The surface this antibody Fv covered was a patchwork of strand, loop and short helix, with charged side chains scattered among hydrophobic ones. It belonged to a thermonuclease family protein from Sphingomonadaceae, possibly just one domain of it. All structures and binding effects here were inferred by computation, not observed.

Target: MSSCHAIDGDTLRCGEERIRLVGIDAPELPGHCRPGRMCAPGDPYAATSGLSDMVRSTMPIQRYGVDKYGRTIAALEGTQGDLSCAQLRDGNAIYKPQWDDRLHVARTCPGAMKV

Starting Fv: VH: QVQLQQSGAELVKPGASVKLSCKASGYTDDYRYVYWVKQRPGQGLEWIGEINPDFGDTNFNEKFKSKATLTVDKSSSTAYMQLSSLTSEDSAVYYCTRSSVLDYWGQGTLVTVSA VL: DIQMTQSPASLSVSVGETVTITCRASENVTLVVAWYQQKQGKSPQLLVYAASYLADGVPSRFSGSGSGTQYSLKINSLQSEDFGSYYCQHLDIHSWTFGGGTKLEIK

Binder residues are marked HC (heavy chain) or LC (light chain), and numbering runs sequentially along each chain rather than following an antibody scheme.

The first variant changed HC D to P at position 30, Y to F at position 33 and F to L at position 55, plus LC D to N at position 92. Predicted binding was greatly reduced, so the starting design remained the incumbent, the best so far. HC D30 had rested against target W99 and HC F55 against target V66, while the other two made only glancing contact. No reliable pose emerged to show which swap hurt.

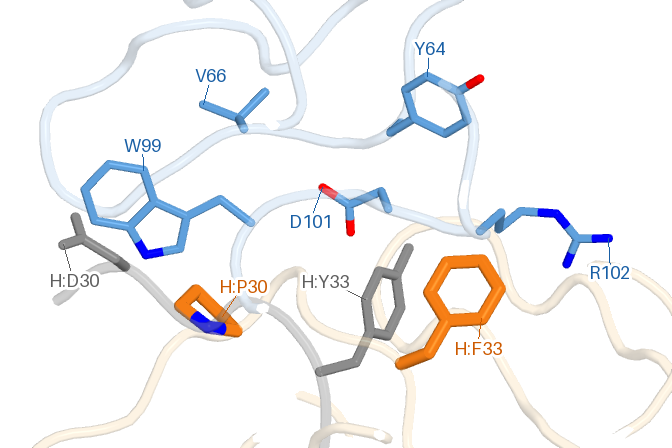
HC Y to F at position 33 and D to P at position 30 near target Y64 and W99, with old side chains gray, new ones orange and target residues blue. Dashes in these pictures mark polar contacts in a single prediction; the description keeps to bonds found in a majority of the models.

Next came HC D to N at position 29, Y to K at position 31 and R to K at position 32. Computed binding went down sharply. Originally, HC D29 and R32 formed salt bridges with target K68 and D101 respectively, and HC Y31 lay against target Q98. The added positive charge may have suited this loop poorly, but its new placement was uncertain.

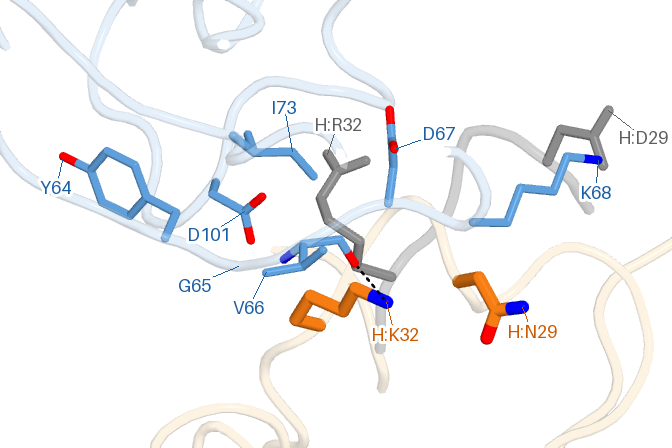
HC R to K at position 32 and D to N at position 29, with target K68, I73 and D101.

HC E to K at position 50 with LC Y to M at position 49 was strongly disfavored by the calculation. HC E50 had paired with target R102, and LC Y49, a framework residue, had covered target P97. A lysine facing that arginine would plausibly repel it, though there was no trustworthy pose to check.

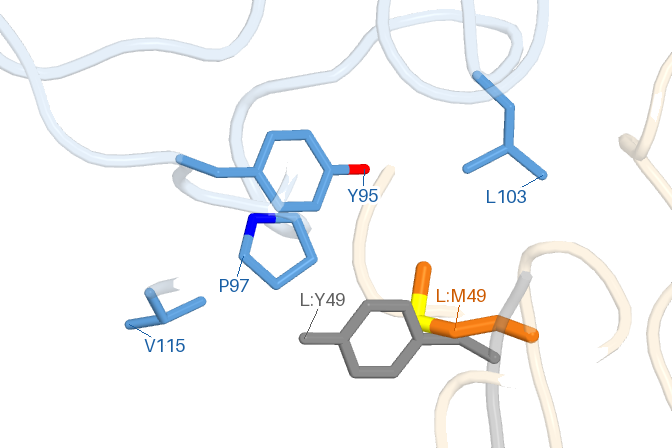
LC Y to M at position 49, near target Y95, P97 and L103.

With HC D to G at position 29 and E to P at position 50, the modelled interface deteriorated badly. The acidic partners of target K68 and R102 were both gone, and glycine and proline can also disturb the backbone. The variant could not be placed reliably, leaving the cause open.

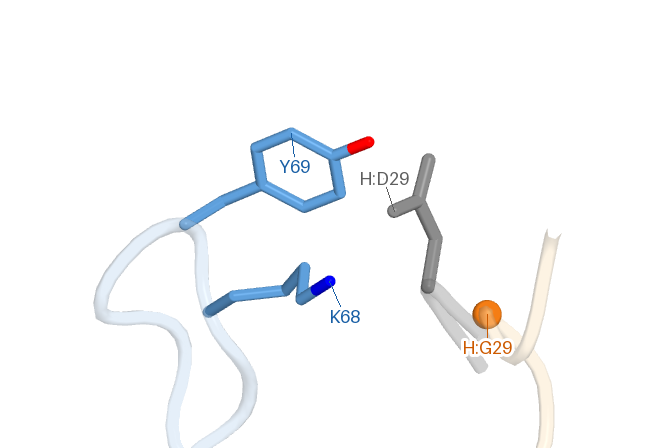
HC D to G at position 29, laid onto the incumbent's pose beside target K68 and Y69.

Swapping HC N to S at position 52 and D to N at position 103 reduced predicted binding by a wide margin. HC N52 had only brushed target V66, while HC D103 hydrogen-bonded to target Q98. With no dependable new pose, those contacts did not explain so large a drop.

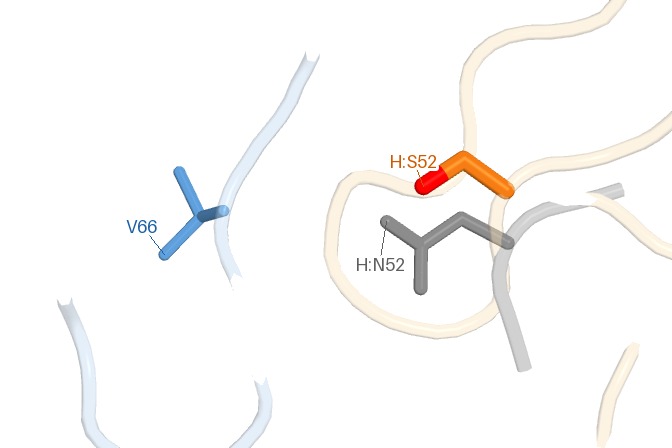
HC N to S at position 52, overlaid on the incumbent's pose next to target V66.

Another variant combined HC R to Y at position 32 with LC Y to F at position 49, Y to D at position 53 and I to L at position 93. Computed binding fell steeply. Besides the salt bridge from HC R32, it gave up LC Y53, which had lain against target M113 and hydrogen-bonded to the target P110 backbone. A short aspartate probably could not do both jobs, though the new arrangement was unresolved.

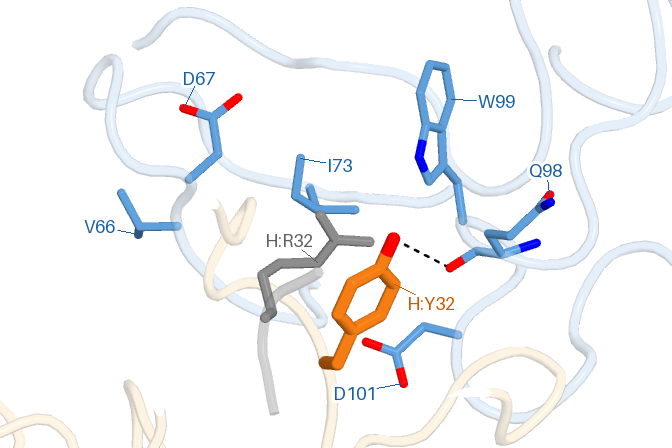
HC R to Y at position 32, among target I73, W99 and D101.

HC N to Q at position 59, together with LC V to M at position 32 and L to F at position 91, was disfavored by the calculation. Both original LC residues had nestled against target L103, with LC V32 also meeting target R107 and LC L91 meeting target R102. Larger side chains may have crowded this spot, but no firm pose backed that up.

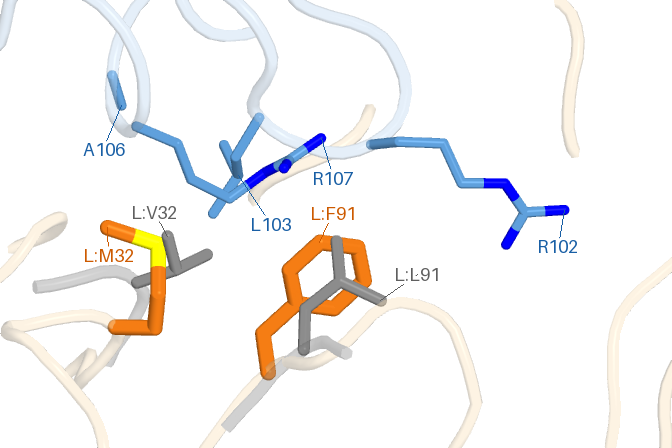
LC V to M at position 32 and L to F at position 91, by target R102, L103 and R107.

HC S to K at position 100 was then tried with LC A to G at position 50, L to I at position 91 and I to V at position 93. The modelled interface deteriorated severely. HC S100 had sat close enough to target Q98 for their backbones to hydrogen-bond, so a long lysine may not have fitted. The variant's own contacts could not be established.

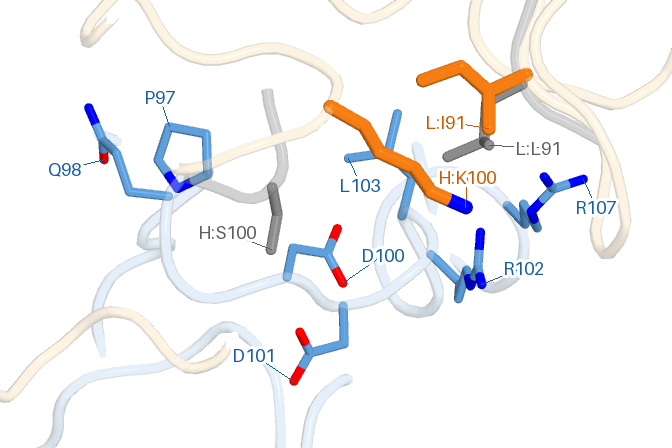
HC S to K at position 100 and LC L to I at position 91, laid onto the incumbent's pose near target Q98, D100 and L103.

Pairing HC R to Y at position 32 with LC L to I at position 91 reduced predicted binding. Tyrosine could not keep the salt bridge to target D101, and isoleucine, branching nearer the backbone, may have fitted target R102 and L103 differently. Again the pose was uncertain.

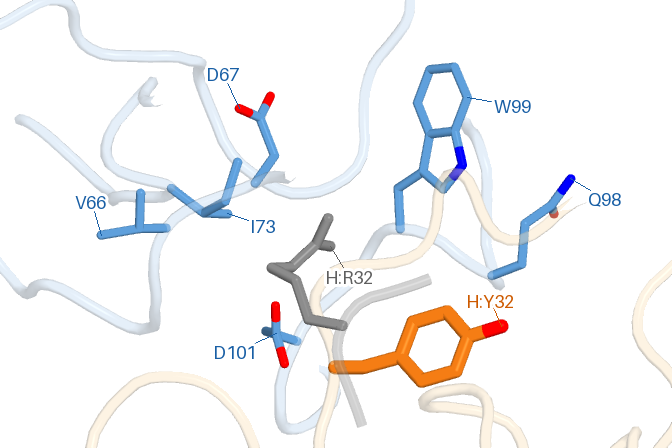
HC R to Y at position 32, shown with target V66, I73 and D101.

With HC D to Y at position 30 and V to I at position 101, predicted binding was improved, and this variant became the incumbent. HC Y30 kept the contact with target W99 and added a hydrogen bond to target R71. HC I101 touched target Q98 as well as P97. Elsewhere, HC Y31 reached target W99 and LC Y53 reached target K114. Both larger side chains plausibly filled spare room, though neither was tested alone.

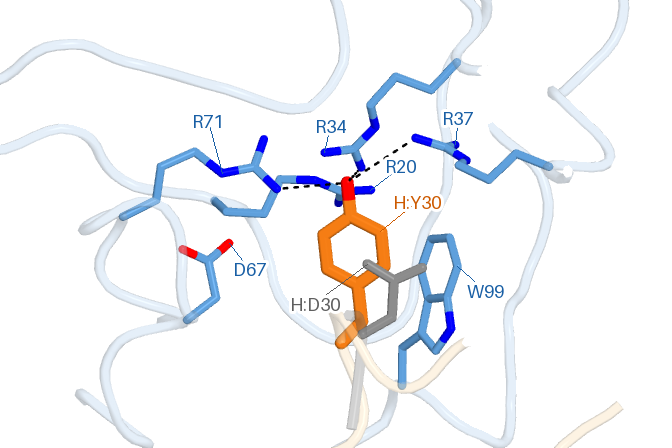
HC D to Y at position 30, near target D67, R71 and W99.

On that background came HC D to E at position 29 and LC T to S at position 30, I to E at position 93 and W to I at position 96. Computed binding went up, and all four were carried forward. LC E93 replaced simple packing on target R107 with a salt bridge, and its backbone, like that of LC D92, hydrogen-bonded to target R102. LC S30 settled against target R107, while LC I96 made no steady contact. An acid beside two arginines may have outweighed the losses: HC E29 dropped the bonds to target K68 and Y69, and HC Y30 the one to target R71.

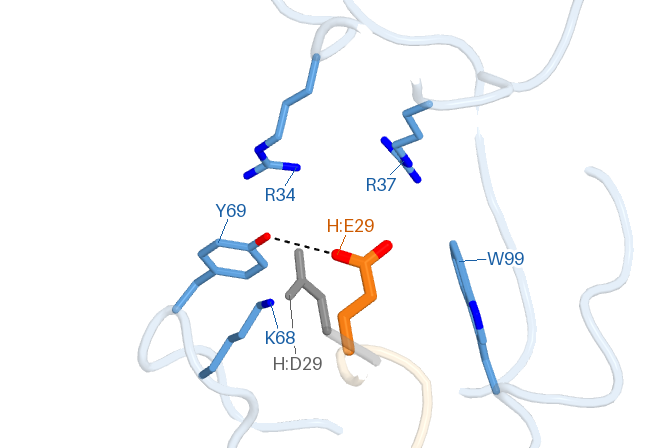
HC D to E at position 29, with target R37, K68, Y69 and W99.

HC R to G at position 32 and S to G at position 99 were combined with LC S to K at position 95. The modelled interface improved, making this the incumbent. The glycines gave up a salt bridge to target D101 and packing on target I73 and Q98, and HC S100 lost hydrogen bonds. LC K95, like the serine, only grazed target R102. In exchange, HC E29 bonded backbone to backbone with target K68, and HC Y30 reached target G65 and the Y64 backbone. Removing the arginine perhaps let the loop settle along that strand.

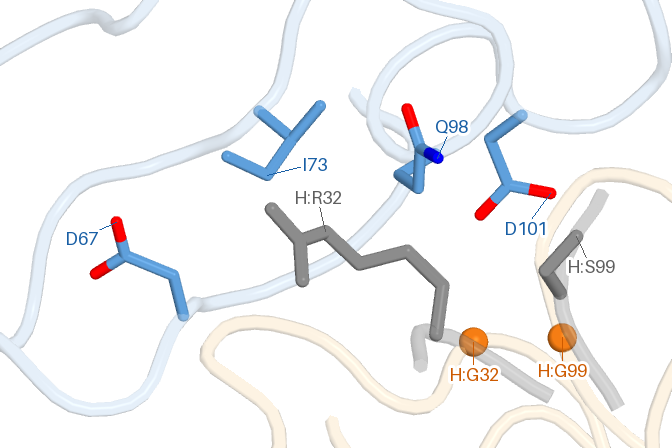
HC R to G at position 32 and S to G at position 99, near target I73, Q98 and D101.

HC S to Q at position 100 with LC L to T at position 31 left predicted binding essentially unchanged, and neither was kept. The glutamine traded a hydrogen bond to the target Q98 backbone for packing on target D101, while the threonine loosened the contact with target P110. Gains and losses apparently cancelled.

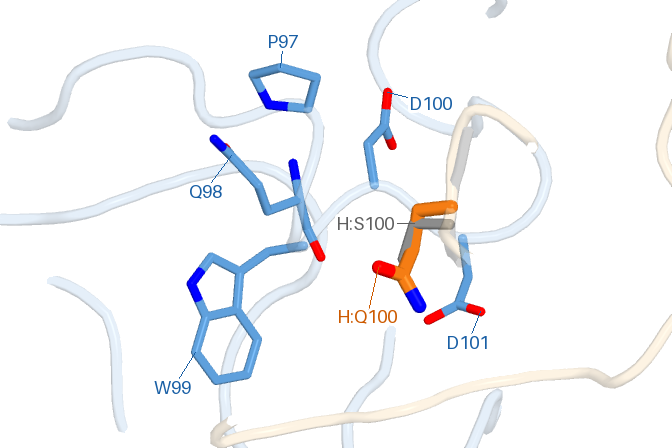
HC S to Q at position 100, beside target Q98, D100 and D101.

The calculation strongly disfavored what came of HC G to R at position 32, HC F to Y at position 55 and LC L to D at position 91.

Salt bridges formed from HC R32 to target D101 and from LC D91 to target R102. However, HC Y55 covered less of the strand than phenylalanine had, and HC E29 and Y30 lost their hydrogen bonds to the target K68 and Y64 backbones. The new charge pairs seemingly did not pay for the poorer fit.

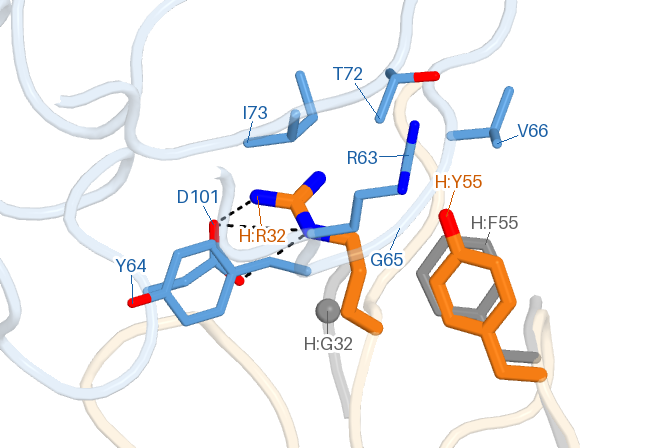
HC F to Y at position 55 and G to R at position 32, with target R63, G65, I73 and D101.

Using only HC G to R at position 32 and LC L to D at position 91, computed binding still went down sharply, so the drop did not require HC Y55. LC D91 again paired with target R102. HC R32 lay on target Y64, G65 and I73, while HC Y30 lost its hold on the first two, suggesting that arginine and tyrosine competed for space.

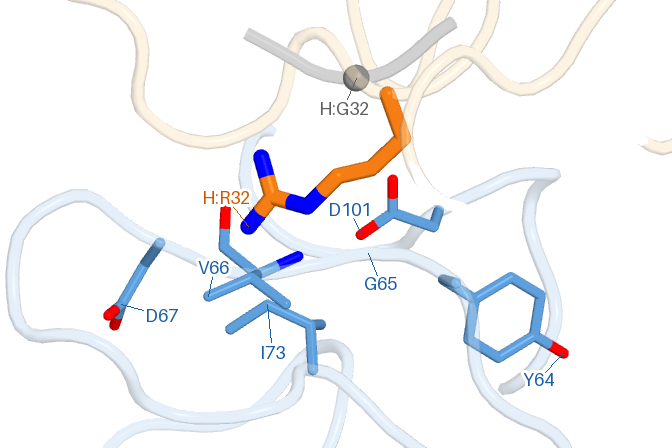
HC G to R at position 32, near target Y64, G65 and I73.

Four HC swaps followed: Y to K at position 33, N to W at position 52, D to P at position 54 and F to Y at position 55. The modelled interface deteriorated greatly. HC K33 put a positive charge beside target R102, where a ring had packed. HC W52 and P54 touched the strand but gave up hydrogen bonds to the target Y64 and V66 backbones, and HC Y55 kept no lasting contact. Any of these could have contributed.

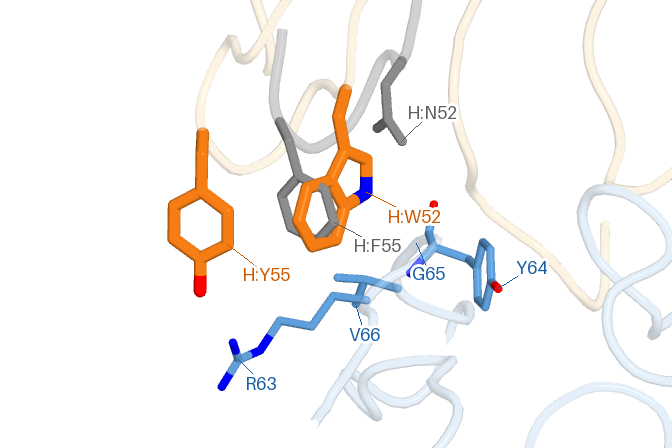
HC N to W at position 52 and F to Y at position 55, along target R63 through V66.

LC S to L at position 30 and V to L at position 32 reduced predicted binding. LC L30 hardly reached the target. LC L32 added contact with target A106, but LC L31 lost target P110 and LC D92 lost its backbone hydrogen bond to target R102. As with methionine earlier, extra bulk here may have displaced the neighbors.

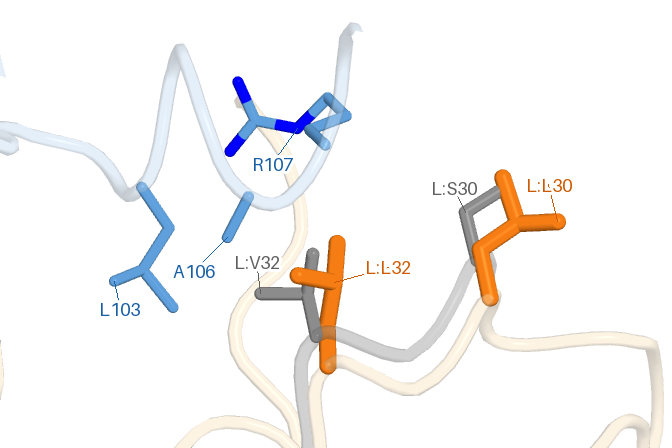
LC V to L at position 32 and S to L at position 30, by target L103, A106 and R107.

HC G to R at position 32 and LC L to D at position 91 returned alongside LC D to G at position 92. Computed binding went down, though less than with the pair alone. LC D91 now bridged both target R102 and R107, perhaps helped by the flexible glycine next door. HC R32 paired with target D101, but HC Y30 again lost its hydrogen bond to target Y64.

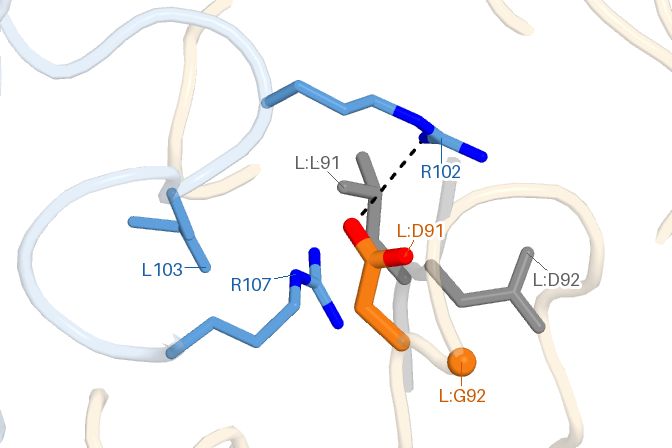
LC L to D at position 91 and D to G at position 92, with target R102, L103 and R107.

The best design overall carried HC E29, Y30, G32, G99 and I101 with LC S30, E93, K95 and I96. Its interface was modelled with confidence, and its predicted binding was greatly improved over the start.

Final Fv: VH: QVQLQQSGAELVKPGASVKLSCKASGYTEYYGYVYWVKQRPGQGLEWIGEINPDFGDTNFNEKFKSKATLTVDKSSSTAYMQLSSLTSEDSAVYYCTRGSILDYWGQGTLVTVSA VL: DIQMTQSPASLSVSVGETVTITCRASENVSLVVAWYQQKQGKSPQLLVYAASYLADGVPSRFSGSGSGTQYSLKINSLQSEDFGSYYCQHLDEHKITFGGGTKLEIK

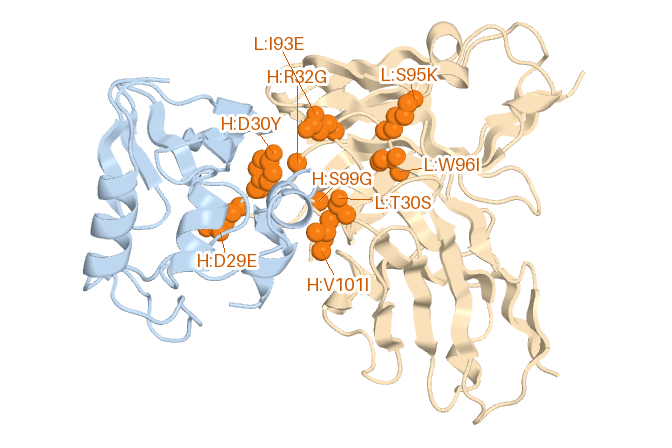
The whole final complex, with the target pale blue, the binder pale orange and side chains that differ from the start as orange spheres.

Taken together, the predictions favored aromatics against the target strand around Y64 to V66: HC F55, and HC Y30, which also reached target I73, W99 and D101, with glycine at HC position 32 apparently leaving it room. Small polar HC N52 and D54 bonded to that strand's backbone. Target R102 was best surrounded by acidic HC E50, aromatic HC Y33 and Y35, and the backbone of LC D92 and E93. Hydrophobic HC I101 and LC Y49 covered target P97, LC V32 covered target L103, and LC Y53 covered target M113.

The calculation disfavored variants with lysine at HC position 33 or 50, more bulk at LC position 32, or a replacement for LC L91, and extra salt bridges did not rescue variants in which HC Y30 lost its bond to the strand. Since swaps always came in groups, these preferences held more firmly for combinations than for single residues.